# Reading a minibinder interface on a calponin-homology domain

The target is a calponin-homology (CH) domain-containing protein from Protostomia: MDWWPVLNHFSVGSLLNWIHAKIPDLPINNFTNDWTTGKAVGALVDACAPGLCPDWELWDPKDAVQNASEAMGLADDWLNVRQLIKPEELVNPNVDEQSMMTYLSQYPNSKLKSGAPLRPKTNPNR

The starting design is a 90-residue minibinder: SIKKKIKKIAEENGVELTEKMFEDARKELKKHKPSVEQLYAIVSIAAYALGGYDIDDFYEELKEDGLSDDEIKLLLFLYFIIMYLKYLNQ

Predicted structure:
Amino acid sequence: MDWWPVLNHFSVGSLLNWIHAKIPDLPINNFTNDWTTGKAVGALVDACAPGLCPDWELWDPKDAVQNASEAMGLADDWLNVRQLIKPEELVNPNVDEQSMMTYLSQYPNSKLKSGAPLRPKTNPNR
Amino acid sequence: SIKKKIKKIAEENGVELTEKMFEDARKELKKHKPSVEQLYAIVSIAAYALGGYDIDDFYEELKEDGLSDDEIKLLLFLYFIIMYLKYLNQ
């Protein structure tokens, strides 16, 4: 039996469902175009560890590489999520889908390290 | 030692692990050539989807046992096959 297509089918759909449950306010339906502002990965980092990336909503979508770099760096430092792709690749709509999926697949099993710098969300209307 | 580890897991989950399954798993790994990290990632997702299984302790045990990358990949892939067959039988 060809087992690889079966494995791939379960992993893609399940990862998208898990991401949607974790960041339900963002319309994430793929591993490419829906990540291009770098804000979605910021949201995912903060959802995994509330307070680690609390101000992602305030990030400018035009600063995509900077946004992704900040989020991925925090995940690498504090969630044991390795930077398997570059921030430039994560926000590129032509990124290799398998590479993006491999990177994002680390988040369901992420574990917050002791001493992480957790902050409250900045209130923009204060 | 490898066959014993994975046959125990298959037995615990009510799955008959055959030599054909070993053969098929090895062929798929030679064809697709995933890294250990890539395979760990996608098997972790699939195992959780199949029944909430967390493979982290199993993966760390394989690394501590000093297995080669090829041995680790075979065991991870067979783990997925076992959990999928268990899923089909429920």

The site is mostly helical. Target W3, W4, V6, L7, F10 and L15 offer hydrophobic surface, alongside polar N8, S11, S14, Q98, T102 and S105. Loop residues, including M1, D2 and N109, complete it. The binder meets this site with helices 2, 3 and 5.

All structures here are computed, and every effect on binding comes from a calculation rather than an experiment. Each mutant is built on the running best and compared with it.

## E28Q/Y84I

If E28Q/Y84I were introduced, would predicted binding suffer?

Prediction: No, it would hold steady, so the starting design remains the running best.

Binder E28, in helix 2, sits near the like-charged target D2. Glutamine removes that pairing, keeps the hydrogen bonds to the backbone of target W3 and W4, and adds one to M1. In helix 5, I84 touches target W3, V6 and F10, as the tyrosine does. The changes could each be neutral or could cancel out.

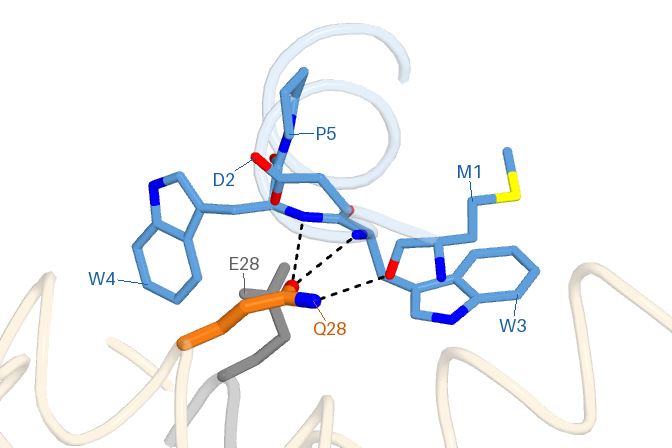
E28Q beside target M1, D2, W3, W4 and P5, with the old side chain gray, the new one orange and the target's residues blue. Dashes in these pictures mark polar contacts in a single prediction; the description keeps to bonds found in a majority of the models.

## I81P

Is the I81P mutant predicted to bind the target more strongly?

Prediction: No, it appears comparable and is set aside.

Either residue at this helix 5 position rests against target W3, and in the mutant binder F80 reaches W3 too. Proline often strains helices, but its nonpolar ring seems an adequate substitute here.

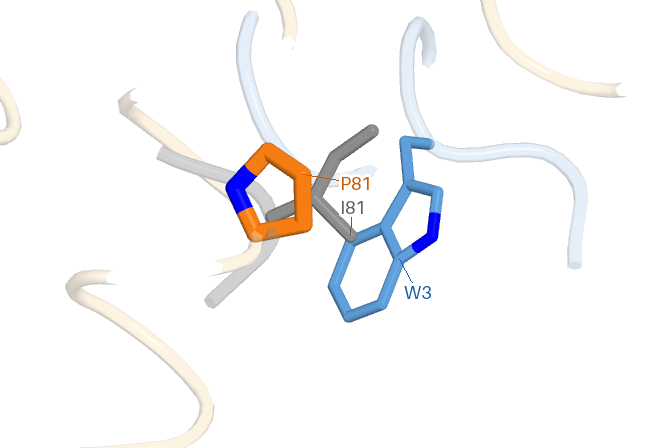
I81P next to target W3.

## I42Q

How would you describe the modelled impact of I42Q on binding?

Prediction: Positive, most likely. This mutant becomes the running best.

Binder I42, in helix 3, lies against target W4, L7 and S11. Glutamine gives up W4, keeps L7 and S11, reaches M101, and hydrogen-bonds to N8 and S11. Binder Q38 also gains contact with target Q98, although V43 loses target L7. The amide probably helps by satisfying polar groups that isoleucine can only cover.

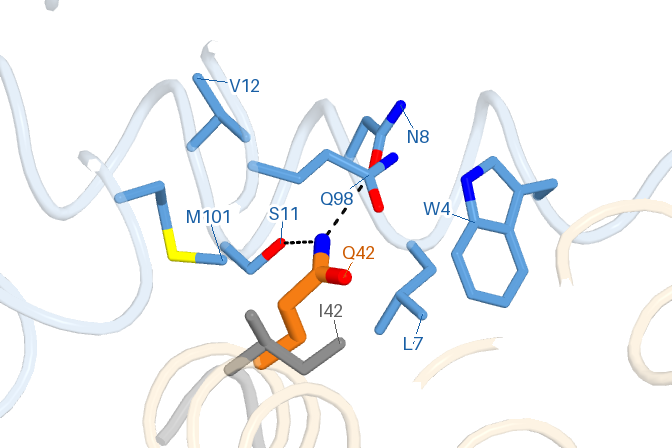
I42Q among target W4, L7, N8, S11, V12, Q98 and M101.

## E37D

Is the computed effect of E37D on affinity positive, negative, or null?

Prediction: Null. The running best keeps E37.

This helix 3 residue only grazes target T102, before and after. Binder D24 and E28 pick up contact with target W3, to no evident benefit. Shortening a peripheral side chain while keeping its charge seems to matter little.

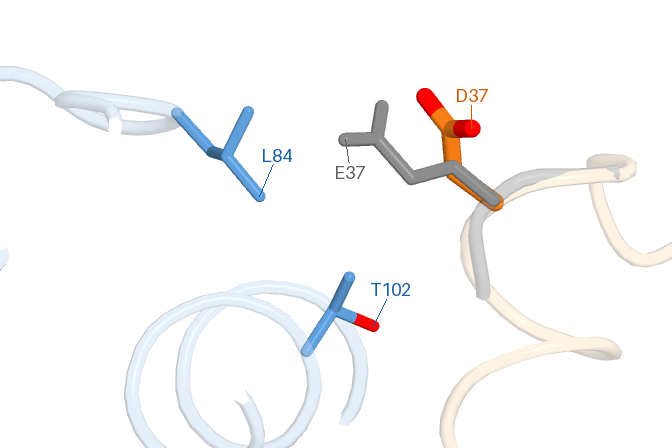
E37D near target L84 and T102.

## A49N

Would making A49N harm predicted binding?

Prediction: Yes, binding would suffer, and the change is dropped.

Binder A49, in helix 3, makes only glancing contact with target F10 and S14. Asparagine hydrogen-bonds to S14 and to the F10 backbone, so the contacts alone do not explain the loss. Perhaps fitting a larger group here and stripping away its water costs more than those bonds repay.

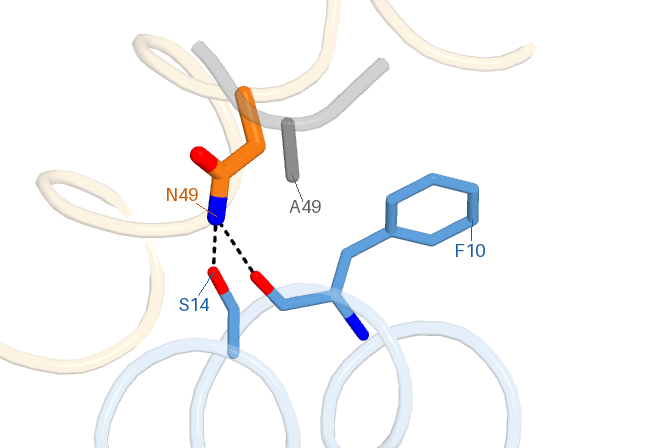
A49N beside target F10 and S14.

## E28R/L50E

Is E28R/L50E expected to bind the target more tightly?

Prediction: No, it appears to bind more weakly. Neither change is kept.

Binder R28 replaces the like-charge pairing with a salt bridge to target D2 and touches W4, but loses the hydrogen bond to the W3 backbone. In helix 3, E50 still meets target F10, putting a charge where leucine offers a nonpolar surface. Binder Q38 and L39 also lose target Q98 and W4, respectively. A carboxylate against an aromatic ring is a plausible liability, but neither change is tested alone.

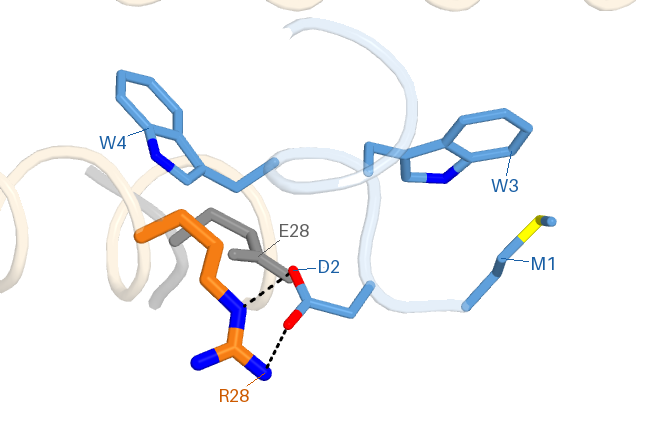
E28R near target M1, D2, W3 and W4.

## Y48K/I81P

What impact is Y48K/I81P predicted to have on binding?

Prediction: A positive one, most likely. Both changes enter the running best.

Binder Y48, in helix 3, has no lasting contact with the target, whereas the long, flexible lysine hydrogen-bonds to target N109. P81 keeps the contact with target W3. Elsewhere, binder V43 regains target L7 and F80 gains W3, while Y87 loses F10. Since I81P alone is neutral in an earlier background, Y48K is the likelier contributor, though the two may act together.

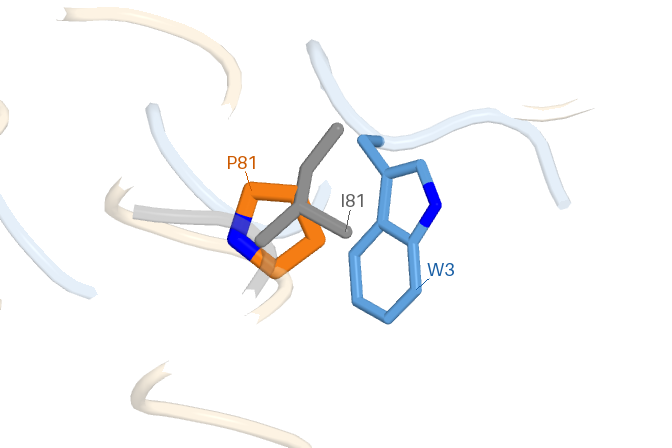
I81P, one of this mutant's changes, beside target W3.

## D24V

Does D24V have a positive, negative, or null effect on modelled affinity?

Prediction: Null, so D24 stays.

In the running best, this helix 2 aspartate just brushes target M1. Valine is similarly marginal near M1, D2 and W3. Binder E28 gains hydrogen bonds to the backbone of target W3 and W4, while F80 loses W3. This edge of the site seems indifferent to the swap from charged to hydrophobic.

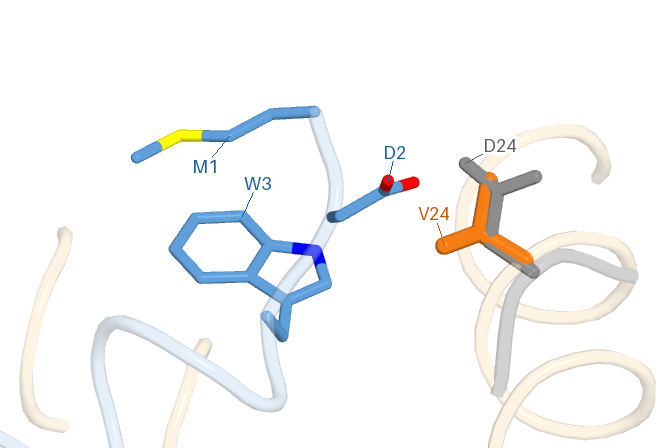
D24V near target M1, D2 and W3.

## A46L

If A46L were made, would predicted binding suffer?

Prediction: Yes, it would suffer greatly. The running best retains alanine.

Binder A46, in helix 3, lightly touches target L7 and F10. Leucine presses against F10, but binder V43 and F77 lose target L7, and Q42 loses its close fit against S11. New hydrogen bonds from binder E28 and K48 to the target backbone do not compensate. The larger side chain probably wedges the surfaces apart.

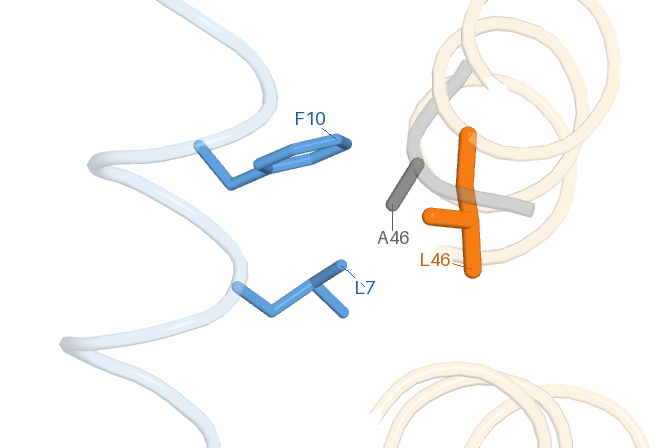
A46L beside target L7 and F10.

## H32N

Is the H32N mutant predicted to bind more strongly?

Prediction: No, it appears comparable and is not carried forward.

Binder H32, in helix 2, leans on target W4. Asparagine preserves the contact and adds a hydrogen bond to that tryptophan. The bond may simply offset the loss of histidine's broader ring surface.

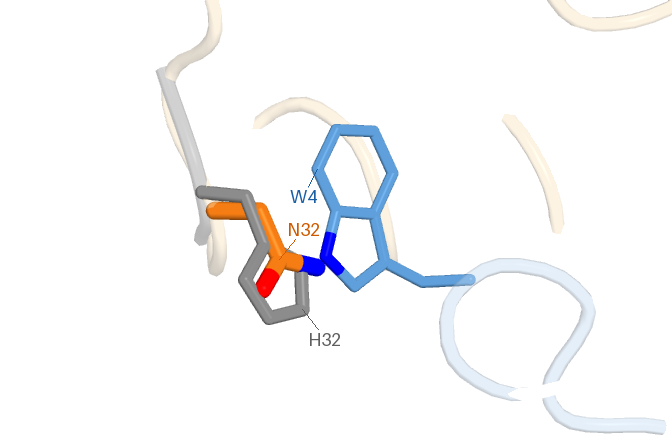
H32N next to target W4.

## L50F

How would you describe the computed impact of L50F on binding?

Prediction: Negligible, most likely. L50 stays.

Leucine and phenylalanine both sit against target F10. Meanwhile, binder I45 loses target S14 and Y84 loses V6. The position appears to accept a larger hydrophobic side chain without rewarding an aromatic pairing.

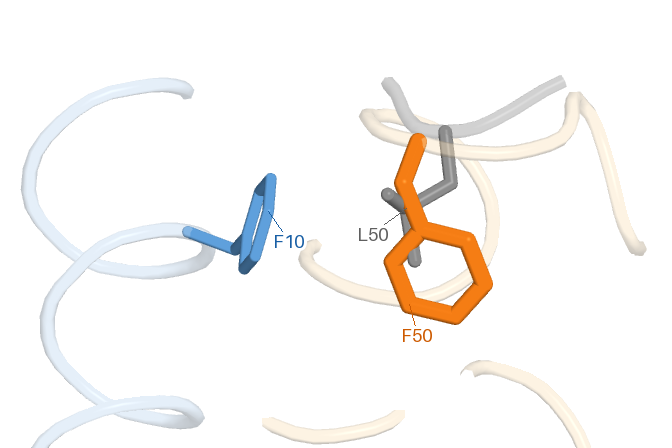
L50F next to target F10.

## I45L

Is the predicted effect of I45L on affinity positive, negative, or null?

Prediction: Strongly positive. This mutant becomes the running best.

Binder I45, in helix 3, contacts target S11, S14, L15 and S105. Leucine keeps S11 and L15 and no longer rests against S14 or S105, while its backbone hydrogen-bonds to S14. Binder E28 also gains a bond to the target W4 backbone.

These contacts hardly account for so large a gain. Leucine branches farther from the backbone than isoleucine and favors helices more, which may let helix 3 seat better.

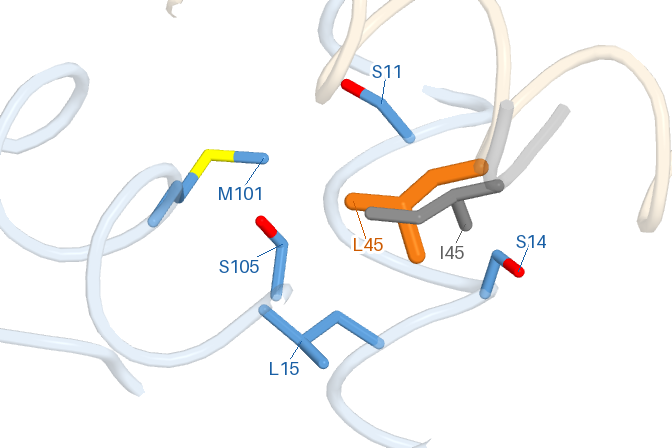
I45L among target S11, S14, L15, M101 and S105.

## I2V/F22I

Would I2V/F22I weaken modelled binding?

Prediction: No, binding would hold steady, and the running best stands.

Binder positions 2 and 22, in helices 1 and 2, make no persistent target contact before or after. Binder E28 gains contact with target W4, but trimming these hydrophobic side chains seems otherwise to leave the interface alone.

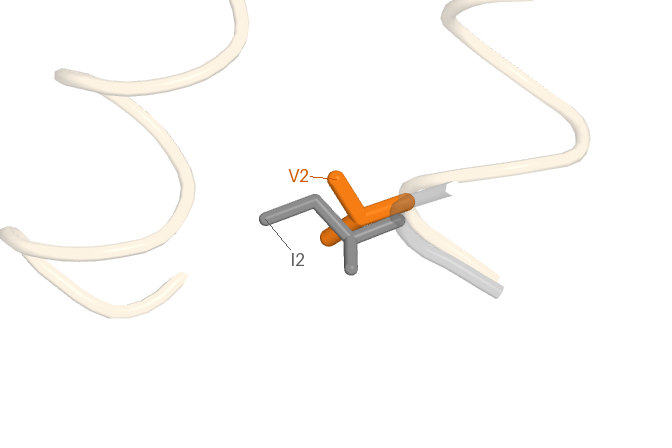
I2V, with no target residue close enough to be drawn.

## K73L

Is K73L expected to strengthen binding?

Prediction: No, it appears comparable, so K73 remains.

Neither lysine nor leucine at this helix 5 position engages the target consistently. The added hydrophobic surface presumably has no partner to cover.

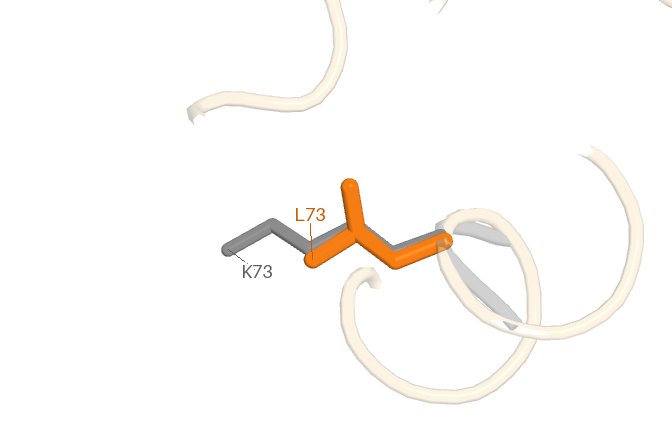
K73L, with no target residue near enough to appear.

## L50I/I55V

What is the predicted impact of L50I/I55V on binding?

Prediction: Negligible, most likely. Neither change is adopted.

Binder I50 maintains leucine's contact with target F10, and position 55, in helix 4, stays clear of the target with either residue. Binder Q42 gains target M101, while F80 loses F10 and E28 loses its bond to the W4 backbone. As with L50F, position 50 seems tolerant of different hydrophobic shapes.

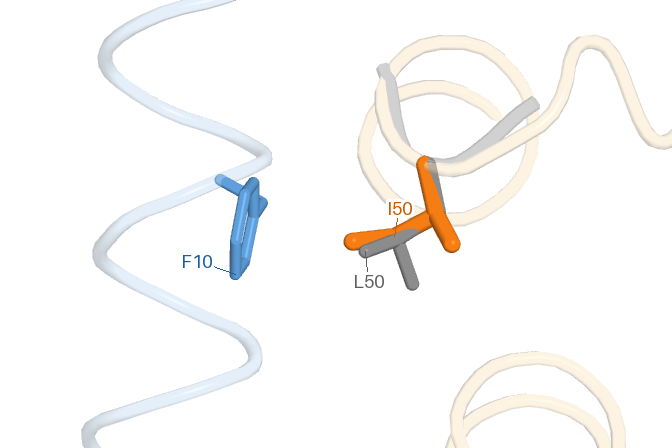
L50I beside target F10.

## Q42R

Is the modelled effect of Q42R on affinity positive, negative, or null?

Prediction: Negative. The running best keeps Q42.

Here binder Q42 hydrogen-bonds to target N8, S11 and Q98. Arginine keeps the Q98 bond, adds one to T102 and touches W4 and M101, but gives up the bonds to N8 and S11. Binder L39 and A41 also lose target W4 and T102, respectively. Isoleucine lacks the N8 and S11 bonds too, which suggests that glutamine's reach and neutral amide suit this spot.

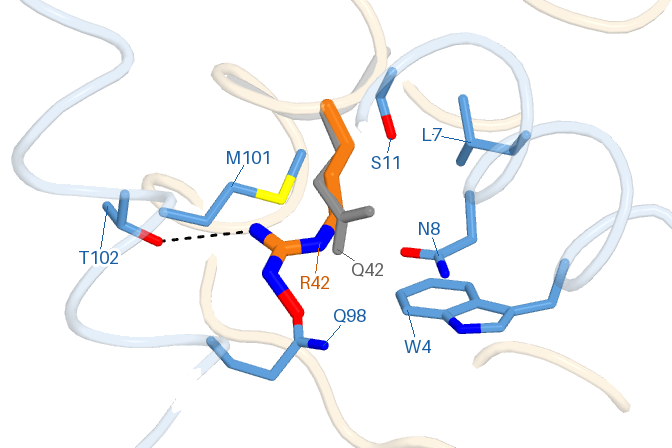
Q42R among target W4, L7, N8, S11, Q98, M101 and T102.

## The final design

The best design overall carries I42Q/I45L/Y48K/I81P. It is predicted to bind far better than the start, with a confidently modelled interface.

Its sequence is: SIKKKIKKIAEENGVELTEKMFEDARKELKKHKPSVEQLYAQVSLAAKALGGYDIDDFYEELKEDGLSDDEIKLLLFLYFPIMYLKYLNQ

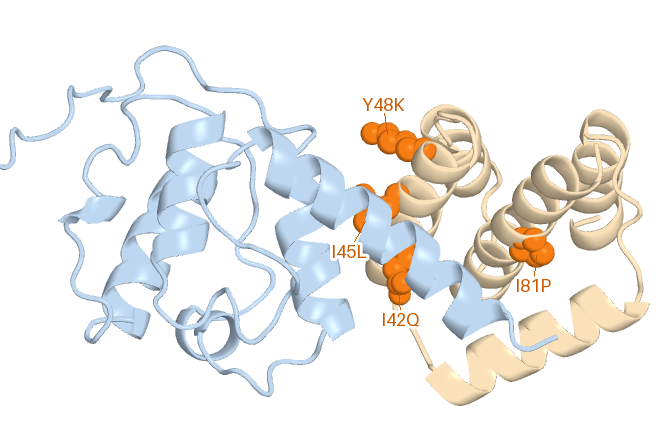
The final complex, with the target pale blue, the binder pale orange and the side chains that differ from the start as orange spheres.

## What this target wants from a binder

The predictions favor hydrophobic cover for target W3, W4, V6, L7 and F10. Binder F77, F80, P81, Y84 and L85 supply it from helix 5, joined by P34, L39, V43 and L50. Position 50 accepts leucine, isoleucine or phenylalanine.

Helix 3 holds the most sensitive positions tested. The models prefer glutamine at 42, bonding to target N8, S11 and Q98, and leucine at 45, against target S11 and L15. They favor keeping alanine at 46 and 49. Lysine at 48 may help, though it is tested only with I81P and its bond to target N109 does not persist in the final model.

The predictions argue against bulk at 46, asparagine at 49, arginine at 42 and the E28R/L50E pair. The single changes tried at 24, 32, 37 and 73 make little difference. Against this target, an added hydrogen bond or salt bridge does not guarantee better predicted binding, and a close fit along helix 3 appears to matter more.